# Side-chain swaps in a nanobody against a VRR-NUC domain-containing protein

The target was a VRR-NUC domain-containing protein, and the sequence used may represent just one of its domains. The binding site centered on a β-strand and the helices and loops around it. The binder was a 126-residue nanobody (VHH). Nothing here was measured: every structure and outcome is a prediction.

Target sequence: MQKITERYIEEQLVKTVKAHQGLCLKLNSISLTGLPDRLVLLPGGKCAFVEVKRPGEKLRPIQVKRIKQLMQLGFLCYMLDDLTQIVPIIEEVTSSGV

Starting nanobody: EVQLVESGGGLVQPGGSLRLSCAASGRTSSIYTMAWFRQAPGQEREFVAGINLIIDDTLYADSVRGRFTNSRDNSKNTLYLQMNSLRAEDTAVYYCAASSRPGLAIRPDPGYYDYWGQGTLVTVSS

This is the structural model for those sequences.
Amino acid sequence: MQKITERYIEEQLVKTVKAHQGLCLKLNSISLTGLPDRLVLLPGGKCAFVEVKRPGEKLRPIQVKRIKQLMQLGFLCYMLDDLTQIVPIIEEVTSSGV
Amino acid sequence: EVQLVESGGGLVQPGGSLRLSCAASGRTSSIYTMAWFRQAPGQEREFVAGINLIIDDTLYADSVRGRFTNSRDNSKNTLYLQMNSLRAEDTAVYYCAASSRPGLAIRPDPGYYDYWGQGTLVTVSS
């Protein structure tokens, strides 16, 4: 059985976000390390940070620190390591702020 | 499927201590968040304490902060609730709950949790 890669999961996230009329932006920051891979933007001003990992891979300590900082600011954060979680994440983000 | 079994409830005097256990079994690798809720007679179920298993973050209800501590034993898939300085108002059925949703924040909303134990009774009385 062929293993699912981080890249494949990330590609499916991007595709699914686009299908839901959203933008899935790659985050690259020289000034701040450990940011999640993606900023997901959805209709209604909804957003979330998503760190993509291959199944079984753990978050690095700097990534955990950054996620805690983002959540303290009130942002939704996710770790995505399973294709079946993509639609549930999008649905939760879309319904946030109710 | 995930099954949760609470234990450790009982009768204790005010000011006393008690430790609850929640043993998780089944497809536990899919669980991101575990929490304790409690329900006194005639009251709605209320959040007590929670832990996100991915980032090891914790959250406590204001009414228990400083008195209750979550901890866990990853080798045994067990969540503990250490309850110190118990008061009469802590009397309730305590439920263990778990969620497979991928959010990293600990949610105090009971509707976020997919799996529930049957509960263990804690009575604080002189």
């Amino acid at each position: 059985m062929q293993k699912i890669t981080e890249r494949y999961i990330e590609e499916q996230l991007v595709k699914t976000v686009k299908a839901h009329q959203g933008l899935c932006l790659k985050l690259n920051s020289i000034s701040l390390t450990g940011l999640p891979d993606r900023l997901v933007l959805l209709p209604g001003g909804k957003c979330a940070f998503v760190e993509v990992k291959r199944p079984g891979e753990k978050l690095r300590p700097i990534q955990v620190k950054r996620i805690k900082q983002l959540m303290q600011l009130g942002f939704l954060c996710y770790m995505l390591d399973d294709l079946t979680q993509i639609v549930p994440i999008i649905e939760e983000v879309t319904s946030s702020g109710v | 499927e995930v099954q949760l079994v609470e234990s450790g409830g009982g009768l204790v005097q005010p000011g006393g201590s008690l430790r609850l256990s929640c043993a998780a079994s089944g497809r536990t690798s899919s669980i991101y968040t575990m929490a304790w809720f409690r329900q006194a007679p005639g009251q709605e179920r209320e959040f007590v304490a929670g832990i996100n298993l991915i980032i090891d973050d914790t959250l406590y209800a204001d009414s228990v902060r400083g008195r209750f501590t979550n901890s866990r034993d990853n080798s045994k898939n067990t969540l503990y609730l250490q309850m110190n300085s118990l008061r009469a108002e802590d009397t309730a059925v305590y439920y263990c709950a778990a969620s497979s949703r991928p959010g990293l924040a600990i949610r105090p909303d009971p509707g976020y949790y997919d799996y529930w134990g049957q509960g263990t009774l804690v009575t604080v009385s002189s």

Numbering runs sequentially along each chain, with no antibody scheme. In the starting model, the binder's CDR3 lay against target strand C77–M79, CDR2 reached toward target L59 and K68, and CDR1 met target D81. Each variant was built on the running best, initially the starting nanobody.

## 1. D57Q and L104V

With D57Q and L104V on the binder, predicted affinity fell sharply relative to the running best. D57 in CDR2 had rested against target K68. L104 in CDR3 had nestled among target I67, M71, C77, Y78 and M79, with a backbone-to-backbone hydrogen bond to C77. The variant could not be placed reliably on the target. Valine may have been too short for that hydrophobic pocket, but the swaps were not separated.

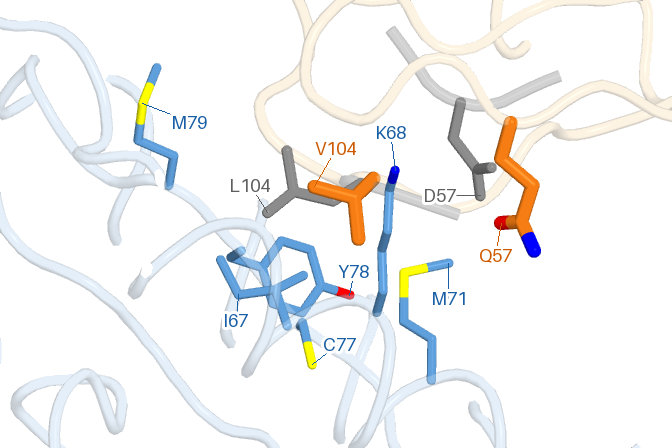
L104V and D57Q near target I67, K68, M71 and C77–M79, with old side chains gray, new ones orange and target residues blue. Here and below, any dashes link polar atoms that lie close in one sampled model; some don't hold up in repeat predictions, and the text doesn't count them.

## 2. L104F

Modelled affinity following L104F alone decreased against the running best. Phenylalanine kept leucine's contacts and also reached target L59. Elsewhere, binder I55 gained target M71, while binder D57 left K68 and binder P102 left Y78. The ring probably fitted only by displacing neighboring parts of the interface.

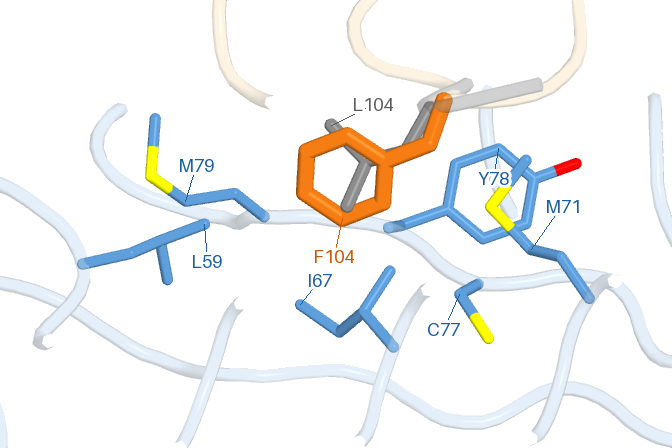
L104F with target L59, I67, M71 and C77–M79.

## 3. I54T and P102W

I54T in CDR2 and P102W in CDR3 together strongly disfavored predicted binding. Isoleucine had touched target L59 and M79, whereas the smaller, polar threonine kept only M79. Proline had lain against target Y78, Q85 and I89, whereas bulky tryptophan kept only Q85. Binder Y32 also lost its hydrogen bond to target D81. Either swap, or both, could have caused the decline.

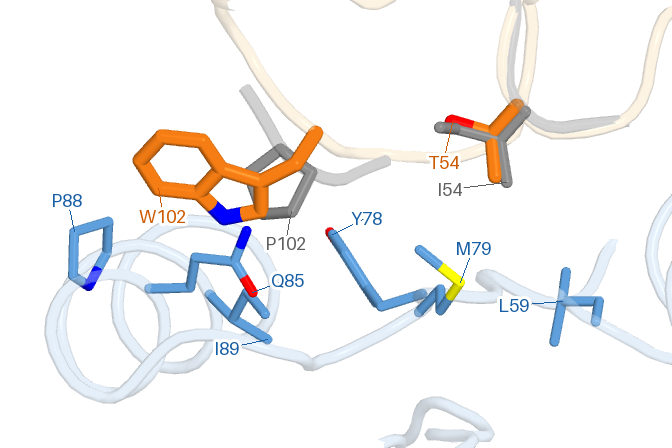
P102W and I54T with target L59, Y78, M79, Q85 and I89.

## 4. I55E

I55E yielded a much looser binder in the prediction. In CDR2, I55 had leaned on target V64 and K68, and with glutamate no dependable binding mode emerged. Although a lysine was nearby, the charge was probably a poor match for the largely nonpolar surface around V64.

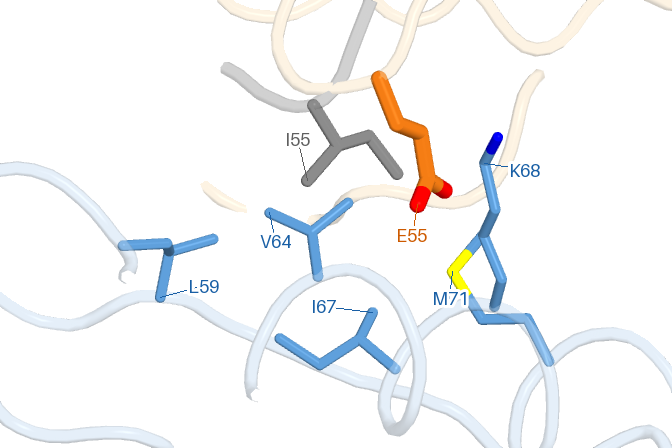
I55E with target L59, V64, I67, K68 and M71.

## 5. Y32M

With Y32M applied, binding was expected to stay about the same. The CDR1 tyrosine had hydrogen-bonded to target D81, while methionine made no lasting contact. That bond appeared dispensable, and the running best was unchanged.

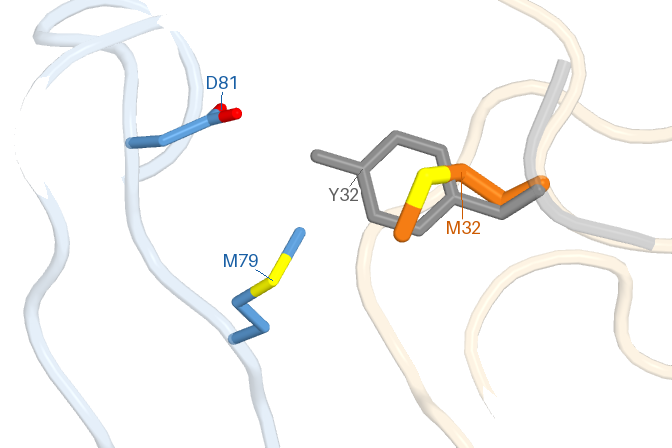
Y32M with target M79 and D81.

## 6. L104G

The L104G variant had far lower computed affinity than the running best, and its position on the target was uncertain. Glycine could in principle still bond to the backbone of target C77, but it had no side chain to bury among I67, M71, Y78 and M79. An empty pocket and a more flexible loop were the likely costs.

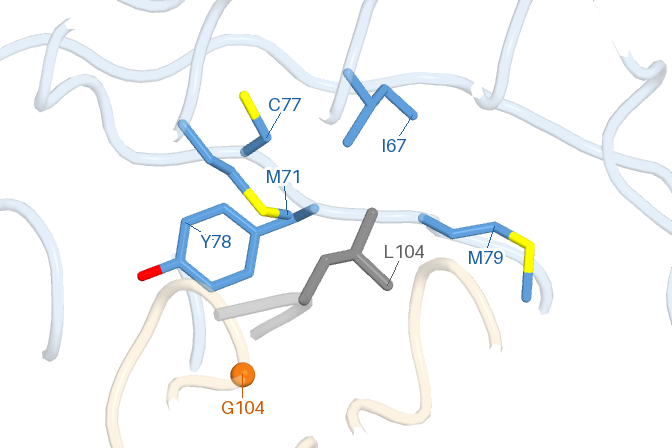
L104G with target I67, M71 and C77–M79.

## 7. S100Q and L104F

Predicted affinity following S100Q and L104F decreased. S100 in CDR3 had only grazed target Q85, and glutamine found no regular partner. F104 again reached target L59, and binder D57 again left target K68. The result resembled L104F alone, suggesting that glutamine did little to offset the ring.

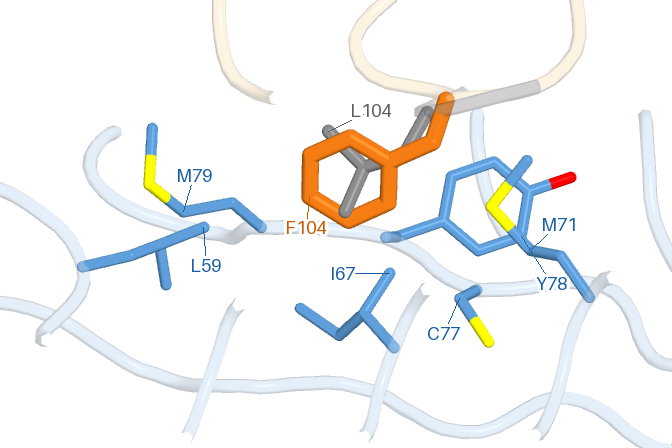
L104F with target L59, I67, M71 and C77–M79.

## 8. R107N

R107N in CDR3 had a roughly neutral influence on modelled binding. Arginine had formed a salt bridge with target E92, and the shorter, uncharged asparagine held no persistent contact. Target M71 meanwhile traded binder L104 for I55. The bridge seemed to add little, as is common for charge pairs competing with water. The swap was not kept.

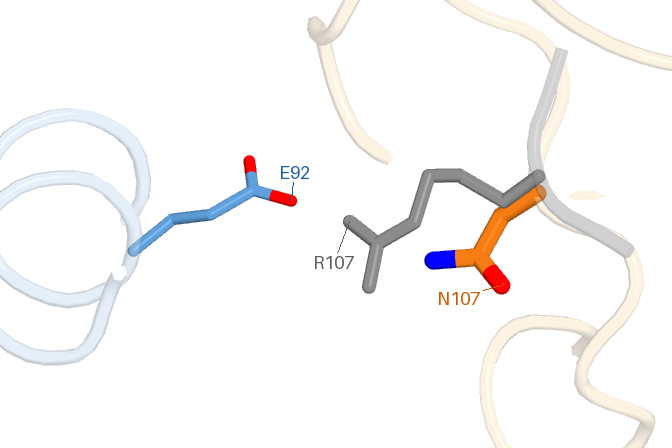
R107N with target E92.

## 9. P102L and L104F

P102L with L104F yielded a looser predicted binder. L102 retained proline's contacts with target Y78, Q85 and I89. F104 occupied the pocket but lacked the backbone bond to target C77. Binder I55 gained target M71, while the links from binder Y32 to D81 and R107 to E92 disappeared. Since L104F had been unfavorable alone, this said little about P102L.

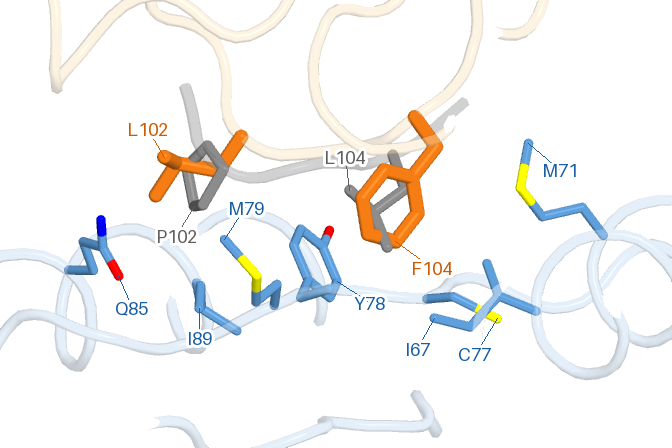
L104F and P102L with target I67, M71, C77–M79, Q85 and I89.

## 10. S100L and L104Y

With S100L and L104Y applied, predicted binding was greatly reduced. No trustworthy complex was obtained, so the new contacts were unknown. Tyrosine would have brought both a ring and a hydroxyl into leucine's nonpolar pocket, a plausible penalty. Replacing the serine that had skimmed target Q85 could also have contributed.

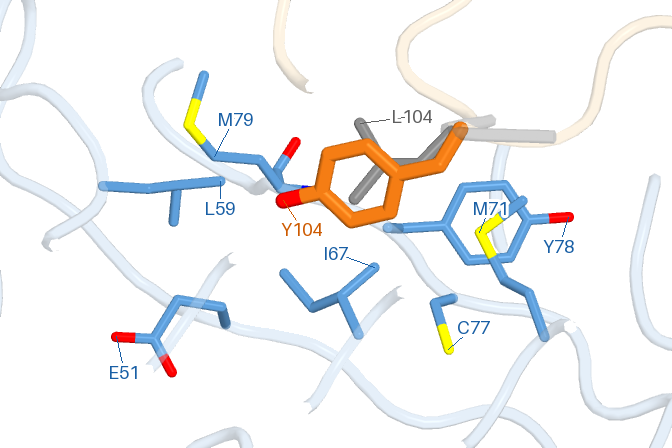
L104Y with target E51, L59, I67, M71 and C77–M79.

## 11. I55L and G103D

With I55L and G103D on the binder, computed affinity dropped steeply, and the docking was unresolved. I55 had contacted target V64 and K68, while G103 in CDR3 had brushed target C77 and Y78. Leucine changed shape without changing polarity, whereas aspartate added bulk and charge close to the strand. Aspartate seemed the harsher change, but neither was tested alone.

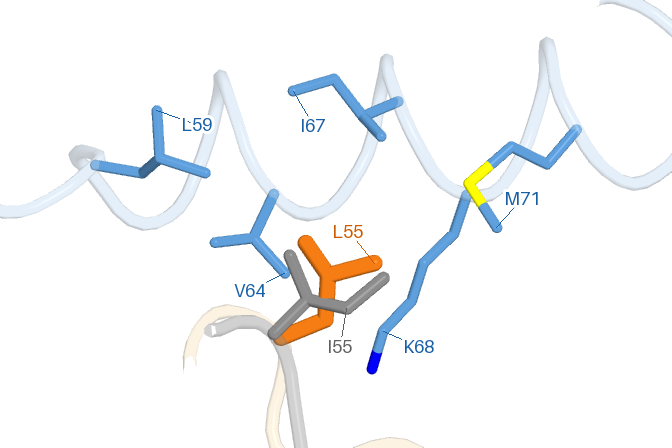
I55L with target L59, V64, I67, K68 and M71.

## 12. I54R

Predicted affinity following I54R increased. Isoleucine had offered only nonpolar contact with target L59 and M79. Arginine gave up L59 but stayed against M79, hydrogen-bonded to its backbone and formed a salt bridge with target D81. Binder Y32 lost its bond to D81, binder I55 left target K68, and binder P102 gained target P88. A long side chain with a positive tip apparently suited a methionine lying near an acid. This variant became the running best.

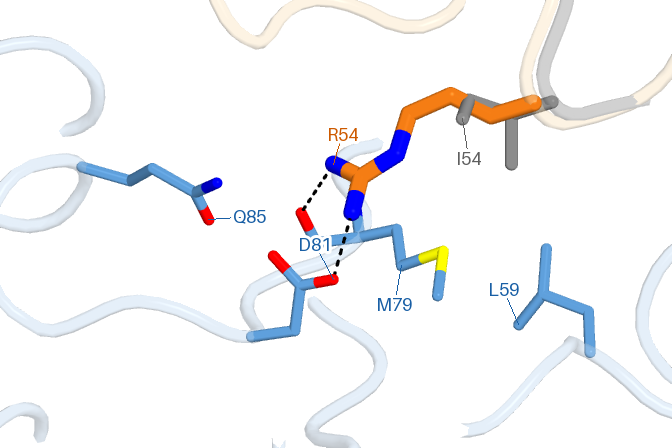
I54R with target L59, M79, D81 and Q85.

## 13. R54F and G103S

R54F and G103S together disfavored modelled binding. Phenylalanine still touched target M79 but could make neither of arginine's polar bonds. Binder Y32 stepped in, bonding to D81 and the M79 backbone while losing a bond to target Q85. S103 settled against target Y78, and binder P102 left P88. Losing arginine was the likelier cause, though serine's share was not isolated.

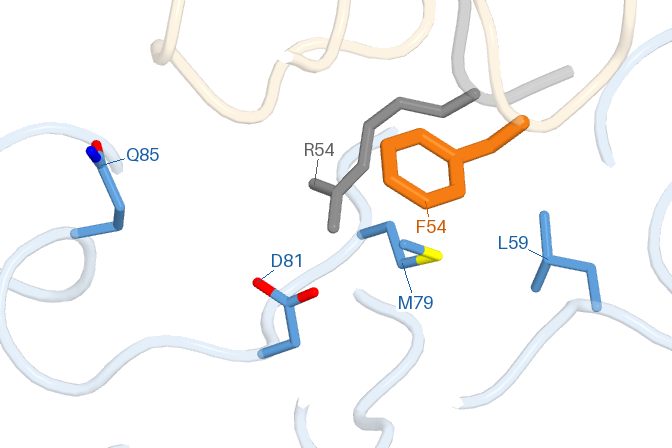
R54F with target L59, M79, D81 and Q85.

## 14. D57S

D57S yielded a binder predicted to be roughly equivalent to the running best. Aspartate had rested against target K68, which the smaller serine hardly reached. Neither the charge nor the contact seemed important in this setting. D57 was retained.

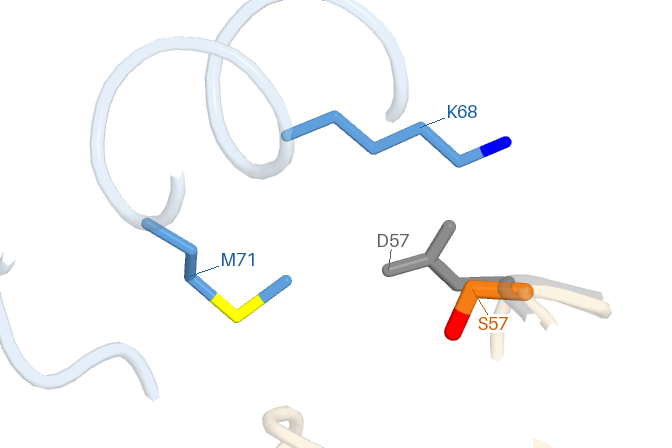
D57S with target K68 and M71.

## 15. A105N

With A105N applied, predicted binding was enhanced. This CDR3 alanine had made only glancing contact with target M71. Asparagine lay against M71 and L76 and hydrogen-bonded to the backbone of target F75 and C77. Binder L104 relinquished M71, and binder P102 traded target P88 for Q85. The amide, able to donate and accept hydrogen bonds, probably suited the exposed backbone leading into the strand. A105N joined I54R in the running best.

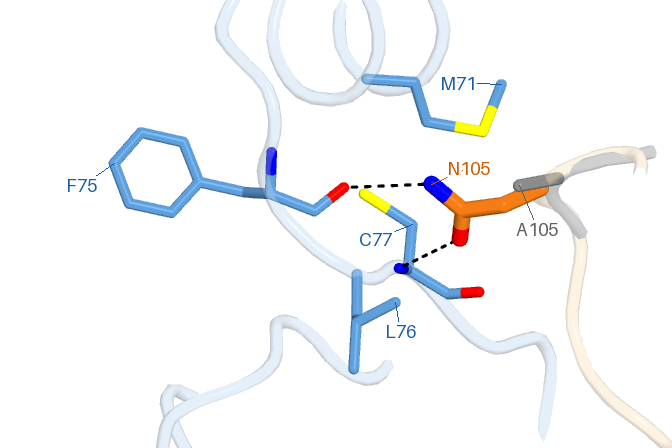
A105N with target M71, F75, L76 and C77.

## 16. R101K

The R101K variant approximately matched the running best in computed affinity. This CDR3 arginine had only just reached target E92, and lysine kept the charge without a consistent contact. There was apparently little to lose, and R101 stayed.

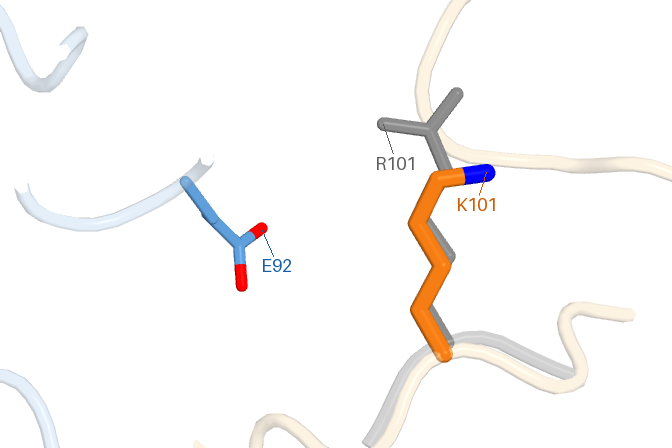
R101K with target E92.

## 17. N105G

Modelled affinity following N105G decreased. Glycine lost the bonds to target F75 and C77 and the contact with L76, and it only skimmed M71. Binder L104 regained M71, which did not compensate. With both alanine and glycine faring worse, asparagine's side chain appeared to be the source of the benefit.

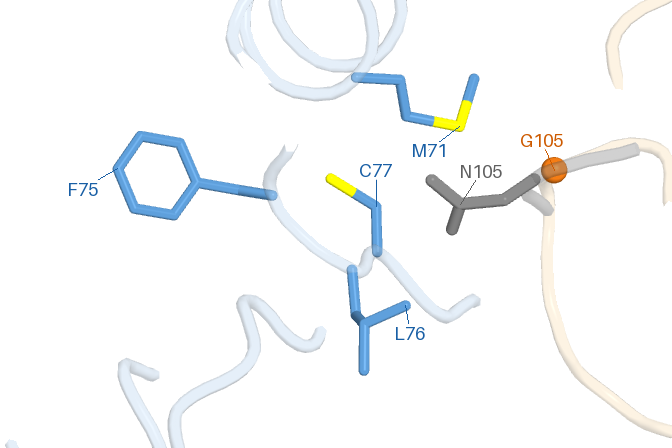
N105G with target M71, F75, L76 and C77.

## 18. P102L and G103A

P102L and G103A together favored predicted binding. L102 preserved the contacts with target Y78, Q85 and I89, while A103 rested on Y78, which glycine had merely brushed. Both residues now hydrogen-bonded to target E92 through their backbones. Replacing proline frees a backbone NH, which may have allowed this, although P102L had not produced the bond alongside L104F.

Binder D57 also gained a salt bridge with target K68, while binder Y32, I55 and R107 lost their links to target Q85, V64 and E92, respectively. The credit belonged to the pair, and both swaps entered the running best.

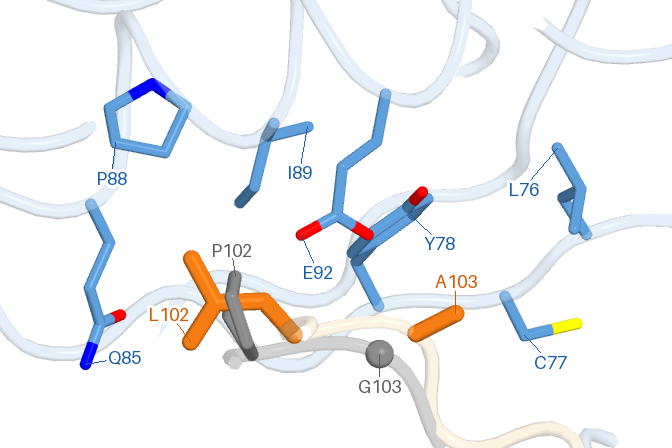
P102L and G103A with target L76–Y78, Q85, P88, I89 and E92.

## 19. I55F and L104I

I55F with L104I yielded a looser binder in the prediction. I55 by now had only faint contact with target L59 and M71, whereas phenylalanine spread across L59, V64, I67 and M79. I104 kept target C77, its backbone bond and M79, but lost I67 and Y78. Binder Y32 and L102 gained target Q85 and P88, respectively. Isoleucine's branching may have fitted the pocket poorly, or F55 may have crowded it.

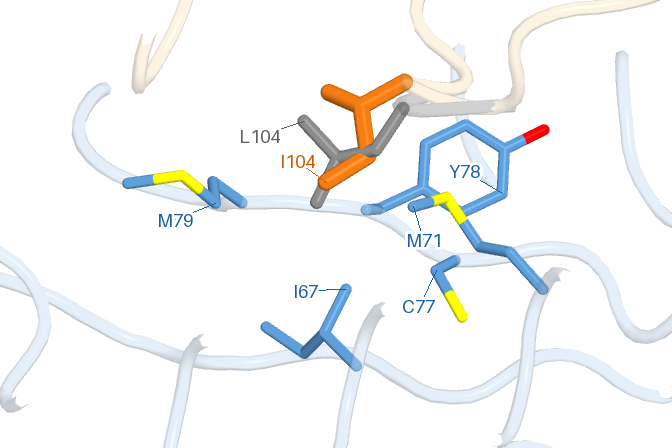
L104I with target I67, M71 and C77–M79.

## The final design and the target's preferences

The best design came from variant 18 and carried I54R, P102L, G103A and A105N. It was predicted to bind far better than the starting nanobody, with a confidently modelled interface.

Final nanobody: EVQLVESGGGLVQPGGSLRLSCAASGRTSSIYTMAWFRQAPGQEREFVAGINLRIDDTLYADSVRGRFTNSRDNSKNTLYLQMNSLRAEDTAVYYCAASSRLALNIRPDPGYYDYWGQGTLVTVSS

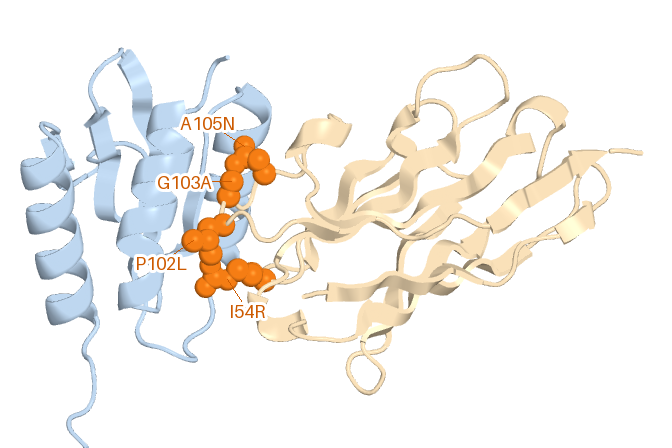
The final complex, with the target pale blue, the binder pale orange and side chains that differ from the start as orange spheres.

The predictions favored an interface carried by binder positions 102–105 and 54. Position 104 called for leucine, set among target I67 and C77–M79 and backbone-bonded to C77. Glycine and phenylalanine fared worse there alone, as did valine, isoleucine and tyrosine in paired swaps. At 105, asparagine's amide suited the target backbone at F75 and C77. At 54, arginine combined contact with target M79 and a salt bridge to D81. Leucine at 102 and alanine at 103 were favored as a pair, covering target Y78 and presenting their backbones to E92.

The predictions argued against glutamate at binder position 55 and, less certainly because they came in pairs, tryptophan at 102, aspartate at 103 and threonine or phenylalanine at 54. Binder positions 32, 57, 101 and 107 tolerated the single swaps tried. Overall, the models favored a closely fitting nonpolar side chain in the pocket, surrounded by polar groups able to reach the target's backbone and acidic residues.